A nanobody against a bacterial glycosyltransferase family 1 protein

The surface this nanobody covers on its target, a bacterial glycosyltransferase family 1 protein, consists mostly of strands and adjoining loops, where acidic side chains lie among arginines, tyrosines and aliphatic residues. All structures and binding outcomes here are computed, and none is measured.

Target sequence: MRRRFMVCVDNRGYESSLEIRKLYEVLIDRVVEKHHQVRVIDESGEDYLYPEKFFAPVRLPHVTKEKLELMSA

Starting nanobody: EVQLVESGGGVVQPGGSLRLSCAASGFSIEDYSMYWYRQAAGIERELIARINVIGRLTYVDSVKGRFTISRDNSENTMYLQMNSLRAEDTGLYYCAKREDLGPDDPPEYIWGQGTLVTVSS

Here is the predicted structure of the unmutated complex.
Amino acid sequence: MRRRFMVCVDNRGYESSLEIRKLYEVLIDRVVEKHHQVRVIDESGEDYLYPEKFFAPVRLPHVTKEKLELMSA
Amino acid sequence: EVQLVESGGGVVQPGGSLRLSCAASGFSIEDYSMYWYRQAAGIERELIARINVIGRLTYVDSVKGRFTISRDNSENTMYLQMNSLRAEDTGLYYCAKREDLGPDDPPEYIWGQGTLVTVSS
């Protein structure tokens, strides 16, 4: 499944699972996105469906994305 | 229809090895977190190993170093290699797929029927 990074901009109700201003890996899943949800690997290491409004897209330079992927491998 | 079928269980002496298989149909195992659970008589099912959606492995302390989870995406099959088996490993072994959930939702799993592992002399 393809992945991208998004930044958490809201963690109300999920403070133990998400940190505001932190980058998270998001699995690209167009079915759930049609329902305004995103599939996110959170602090637990499991993937869950979160409201899309809790996350904002981020545009990462190629070098930054590569470094982040090595850190999460 | 989503189905999981476990196999490879049997009777083995302490210190022995078994390899369990979990054949999946109705979905691709590479797209989901997959789990092995076991259940001893009179006890709730317990998680023993996980491979998450990005391939990270997690084991409970009691099986670390002895059990190895893996998968073959081309056969849509997950495996559990169990080495150095002990009497306390006896139980019914299940593979599971978790349904898509919010983080506060009760867990919902799809289970196989289980395969029995008996470790005795």

Residues are numbered sequentially along each chain, without an antibody numbering scheme. Each round changes the nanobody and is compared with the working design, the best so far.

Round 1, R50→K + I54→Y + P103→L, ranks far worse. The original R50 forms a salt bridge with target E46, I54 lies against target R3 and I41, and P103 meets target Y14, Y48 and Y50. The variant cannot be placed reliably, and no single change can be blamed.

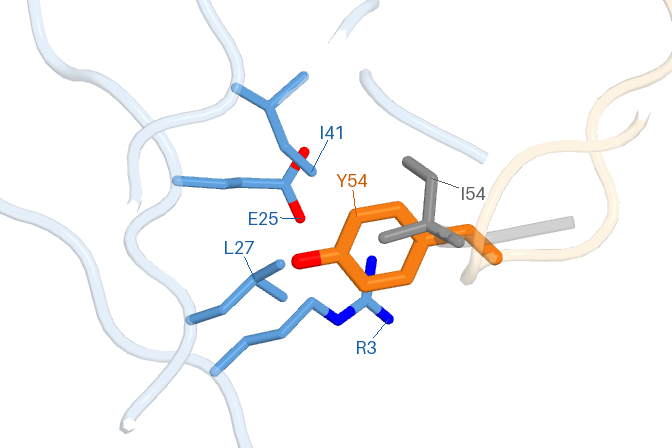
I54→Y overlaid on the earlier pose near target R3 and I41, with the old side chain gray, the new one orange and target residues blue. Throughout, dashed lines are the polar contacts of just the one model drawn; only those that persist from model to model count as bonds in the text.

In round 2, D31→W + R98→W + P103→V is strongly disfavored by the calculation. D31 originally touches target M1, while R98 pairs with target E46, hydrogen-bonds to the D47 backbone and rests on Y48. Losing that arginine may be costly, but no dependable complex emerges.

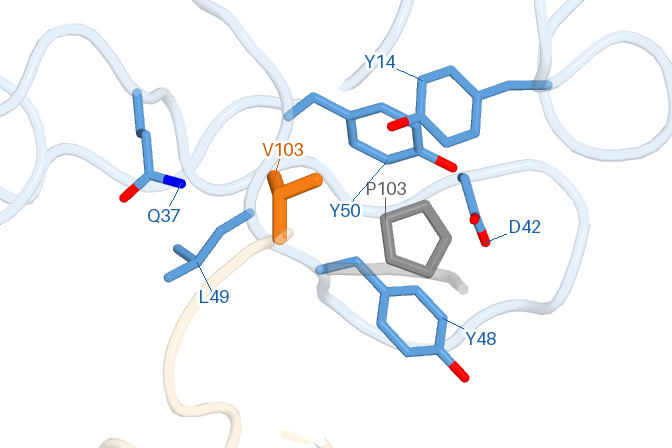
P103→V overlaid on the earlier pose near target Y14, Y48 and Y50.

D104→E, in round 3, leaves predicted binding essentially unchanged. Both acids rest against target Y14, so the longer side chain finds no new partner.

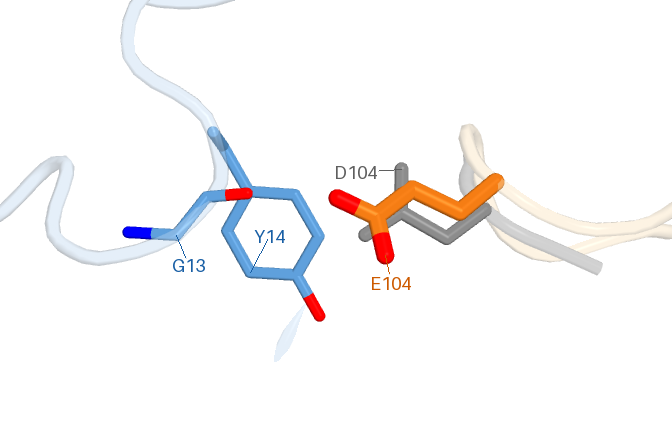
D104→E beside target G13 and Y14.

Round 4, D104→G, ranks about the same. Glycine gives up the contact with target Y14, while target D47 trades a hydrogen bond from binder S33 for a salt bridge from binder R98. The side chain at 104 appears dispensable.

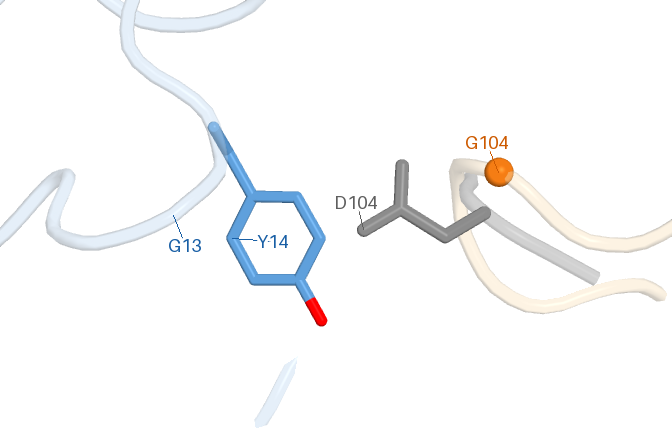
D104→G beside target G13 and Y14.

In round 5, N52→S + P103→V is predicted to weaken binding. Serine may be too short to keep N52's hydrogen bond to the target G45 backbone, and valine lacks proline's restraint on the loop. Without a trustworthy pose, both explanations remain tentative.

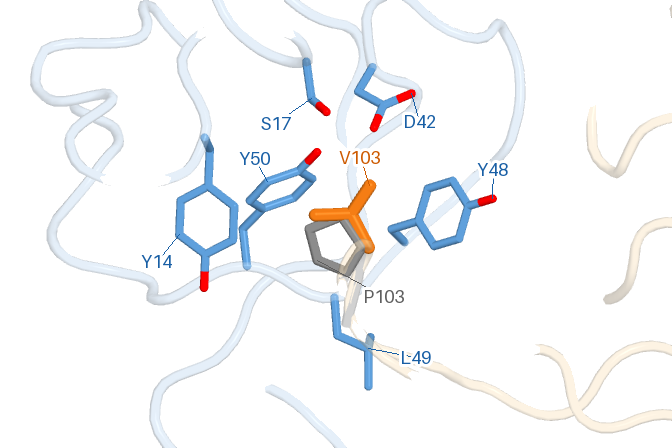
P103→V near target Y14, Y48 and Y50.

With V53→R + P103→Y in round 6, predicted binding is about level. R53 gains a salt bridge to target D47, but loses valine's contact with I41 and approaches the positive R39. Y103 exchanges target Y48 for P51 and F54 and adds a backbone hydrogen bond to L49. Gains and costs may cancel.

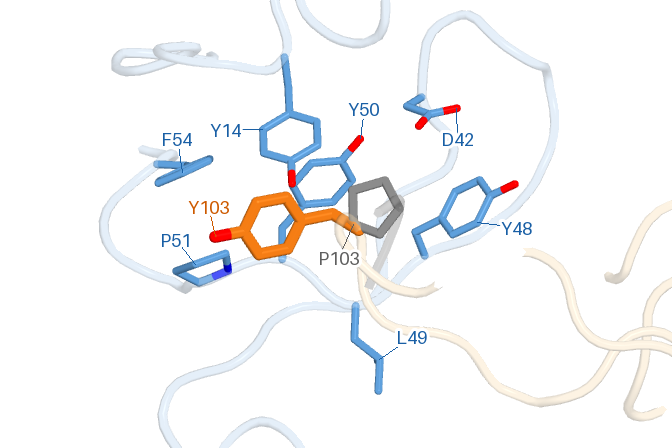
P103→Y among target Y14, Y50, P51 and F54.

Round 7, S33→R + Y35→W + L101→F, is predicted to impair binding severely. S33 and Y35 originally hydrogen-bond to target E46, and L101 pairs its backbone with target L49. Bulkier residues might crowd these polar contacts, though the variant's placement is uncertain.

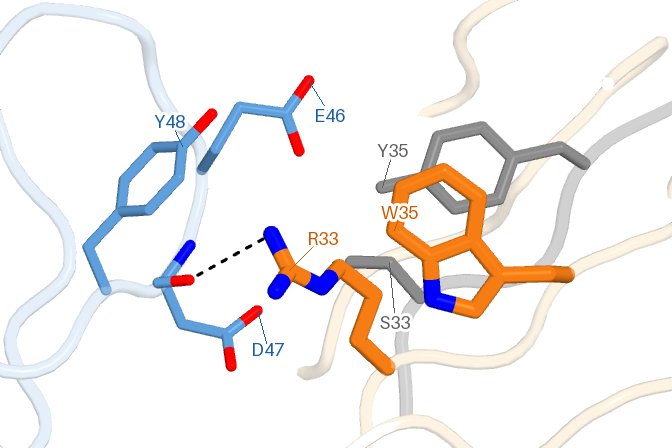
S33→R + Y35→W near target E46, D47 and Y48.

The calculation disfavors round 8, Y35→N + I54→E + D104→A. No reliable binding geometry results. Asparagine may fall short of target E46, which tyrosine reaches, and glutamate brings a charge to where isoleucine covers the nonpolar target I41.

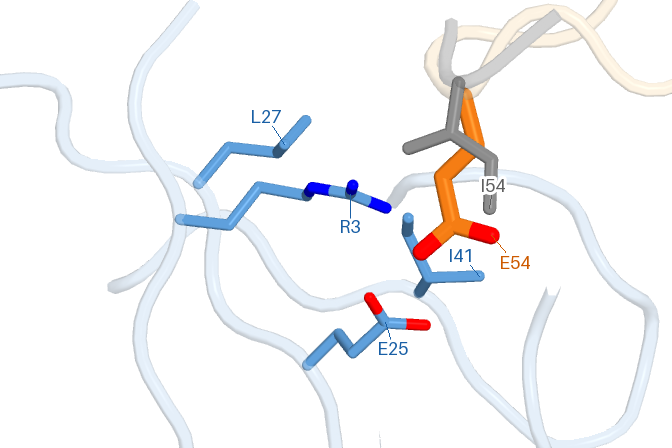
I54→E overlaid on the earlier pose near target R3, E25, L27 and I41.

In round 9, R98→F + D104→S greatly reduces predicted binding, and the pose is unresolved. Phenylalanine cannot reproduce arginine's polar bonds to target E46 and D47. Since position 104 tolerates even glycine, the change at 98 is the likelier cause.

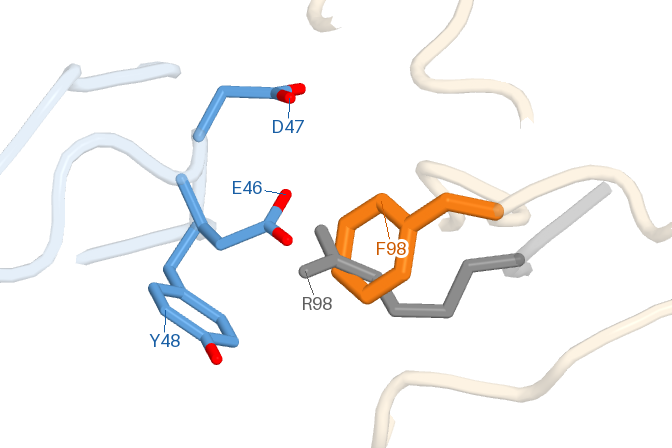
R98→F overlaid on the earlier pose near target E46, D47 and Y48.

Round 10, S33→T + Y35→K, is predicted to improve binding. Lysine replaces tyrosine's hydrogen bond and packing at target E46 with a salt bridge. Threonine keeps serine's hydrogen bond to target D47 but now only rests against E46. Another positive charge beside this acid plausibly helps, although the changes are not separated here. Both enter the working design, until now the starting sequence.

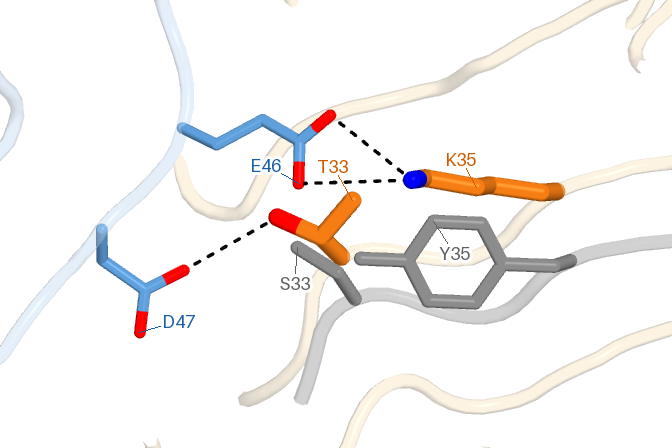
S33→T + Y35→K beside target E46 and D47.

L101→E, in round 11, ranks better. Glutamate keeps the backbone hydrogen bond to target L49, adds packing against it and forms a salt bridge with target R39. Binder D100 gives up its own bridge to R39 and no longer sits close to the negative target D47. Position 101 thus seems the better place from which to reach the arginine. E101 is carried forward.

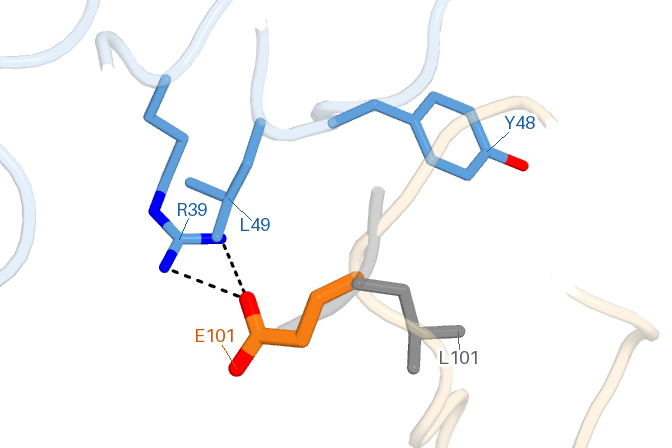
L101→E beside target R39, Y48 and L49.

Round 12, D31→N, makes no appreciable difference to predicted binding. Acid and amide both touch target M1, suggesting that charge matters little here. D31 stays.

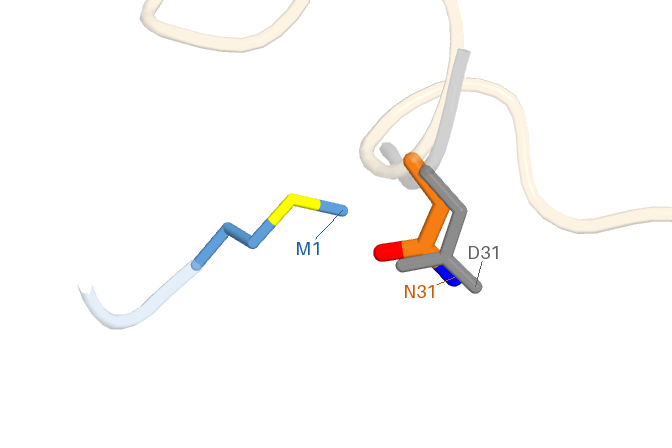
D31→N beside target M1.

In round 13, R50→L + N52→F + G102→E ranks far worse and yields no credible pose. The nonpolar replacements cannot supply R50's salt bridge to target E46, or the hydrogen bonds from R50 and N52 to the target backbone at S44 and G45. Replacing G102, which only grazes target Y48 and L49, may also strain the loop.

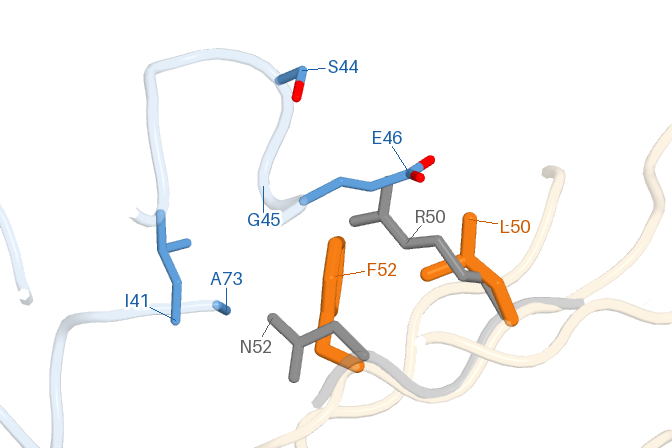
R50→L + N52→F overlaid on the earlier pose near target S44, G45 and E46.

Round 14, R98→L, is predicted to weaken binding sharply. Leucine offers neither a charge for target E46 nor a side-chain donor for the D47 backbone, and the complex is no longer modelled with confidence. This isolated change suggests that losing R98 could also account for rounds 2 and 9.

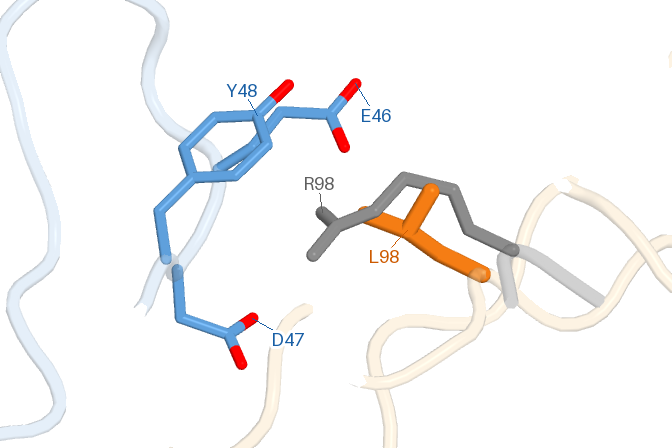
R98→L near target E46, D47 and Y48.

After T33→S + D104→L in round 15, predicted binding is practically unchanged. The hydrogen bond from position 33 moves from target D47 to E46, and leucine lies against target Y14 as aspartate does. Neither change is adopted in this round.

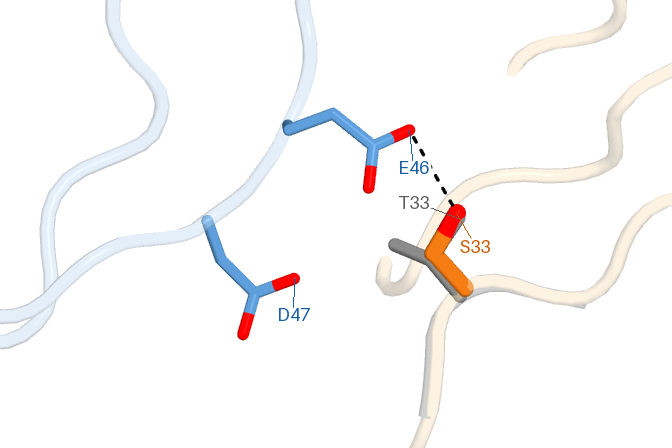
T33→S beside target E46 and D47.

Round 16, T33→S + D100→S + D104→L, is favored by the calculation. Positions 33 and 104 behave as in round 15, so the comparison points to D100→S, at least in this combination. D100 merely brushes target Y48, and serine has no lasting contact, so direct contacts do not explain the gain. Removing a spare negative charge near an acidic surface may help. All three changes join the working design.

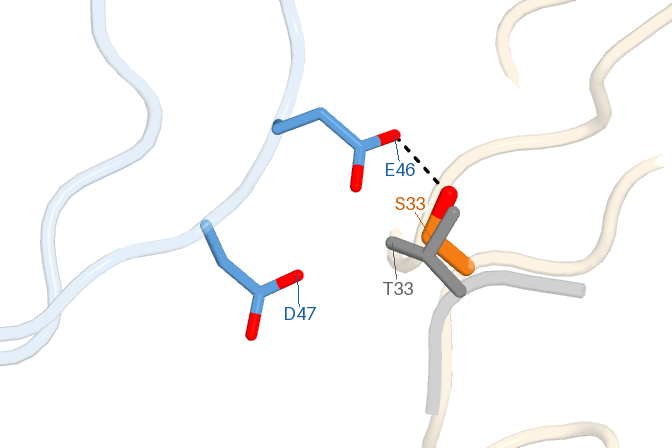
T33→S with target E46 and D47.

In round 17, K35→Y + I54→V + E101→T reduces predicted binding. Valine retains contact with target R3 and I41, and threonine retains the backbone bond to target L49. However, the salt bridge from 35 to target E46 reverts to a hydrogen bond, and that from 101 to target R39 disappears. These lost charge pairs are the likeliest explanation.

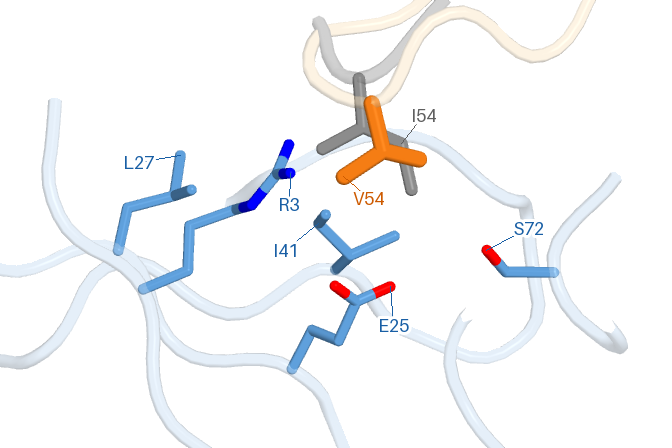
I54→V near target R3, L27 and I41.

Round 18, V53→S + G102→L, is heavily disfavored. Valine's packing against target M1, L27, I41 and D47 gives way to hydrogen bonds with D47, while L102 makes only glancing contacts. Binder R50 and N52 also lose their bonds to the target backbone. Lost nonpolar packing, a less flexible loop or both could be responsible.

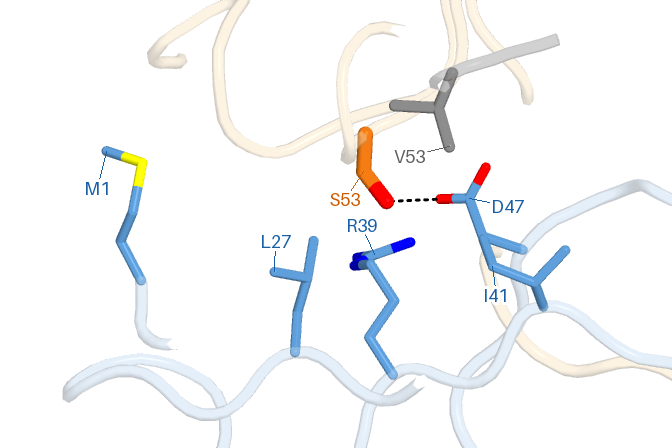
V53→S among target M1, L27, I41 and D47.

In round 19, I54→F + E101→L + G102→Y is predicted to impair binding. F54 extends its packing to target E25 and L27, and Y102 settles against target L49. Yet L101 touches target R39 without a salt bridge, and binder N52 loses its hydrogen bond to target G45. The extra packing apparently fails to repay these polar losses.

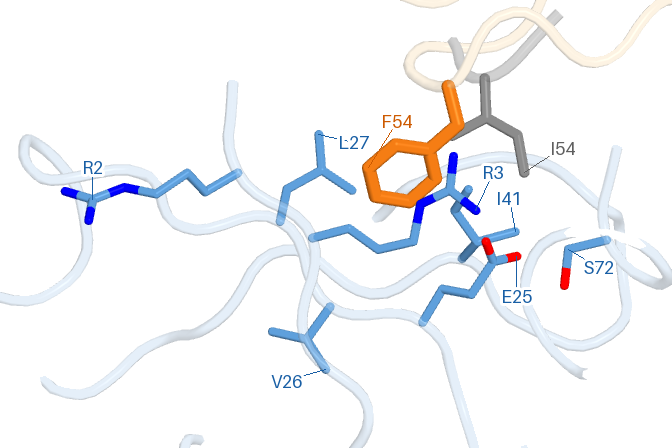
I54→F near target R3, E25, L27 and I41.

The best design overall is that of round 16. It carries Y35→K + D100→S + L101→E + D104→L, with position 33 back at serine. It ranks far better than the start, and its interface is predicted with confidence.

Final nanobody: EVQLVESGGGVVQPGGSLRLSCAASGFSIEDYSMKWYRQAAGIERELIARINVIGRLTYVDSVKGRFTISRDNSENTMYLQMNSLRAEDTGLYYCAKRESEGPLDPPEYIWGQGTLVTVSS

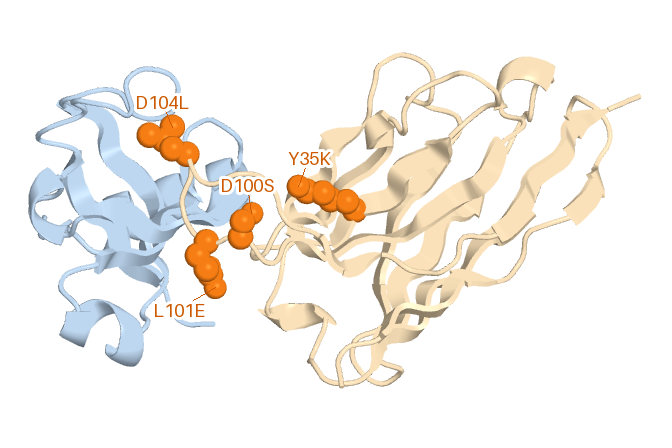
The final complex, with the target pale blue, the binder pale orange and side chains that differ from the start as orange spheres.

The predictions favor a binder that surrounds target E46 with positive side chains: K35, R50 and R98, the last also engaging target D47 and Y48. The case is clearest for R98, whose replacement alone is very costly. A small hydroxyl residue at binder position 33 and asparagine at 52 complete this polar core. Glutamate is favored at 101, where it reaches target R39 while its backbone pairs with target L49. With that glutamate present, neutral serine is preferred to aspartate at 100.

Around the core, binder V53 and I54 cover the patch around target I41, and P103 meets the target's tyrosines, although these positions are only changed in combinations. Positions 31 and 104 appear more permissive, the first accepting asparagine and the second residues as different as glycine and leucine. The predictions argue against putting bulky or nonpolar residues into the polar core, and against trading salt bridges for additional packing. Every variant that replaces G102 ranks worse, always alongside other changes, so glycine remains the cautious choice there.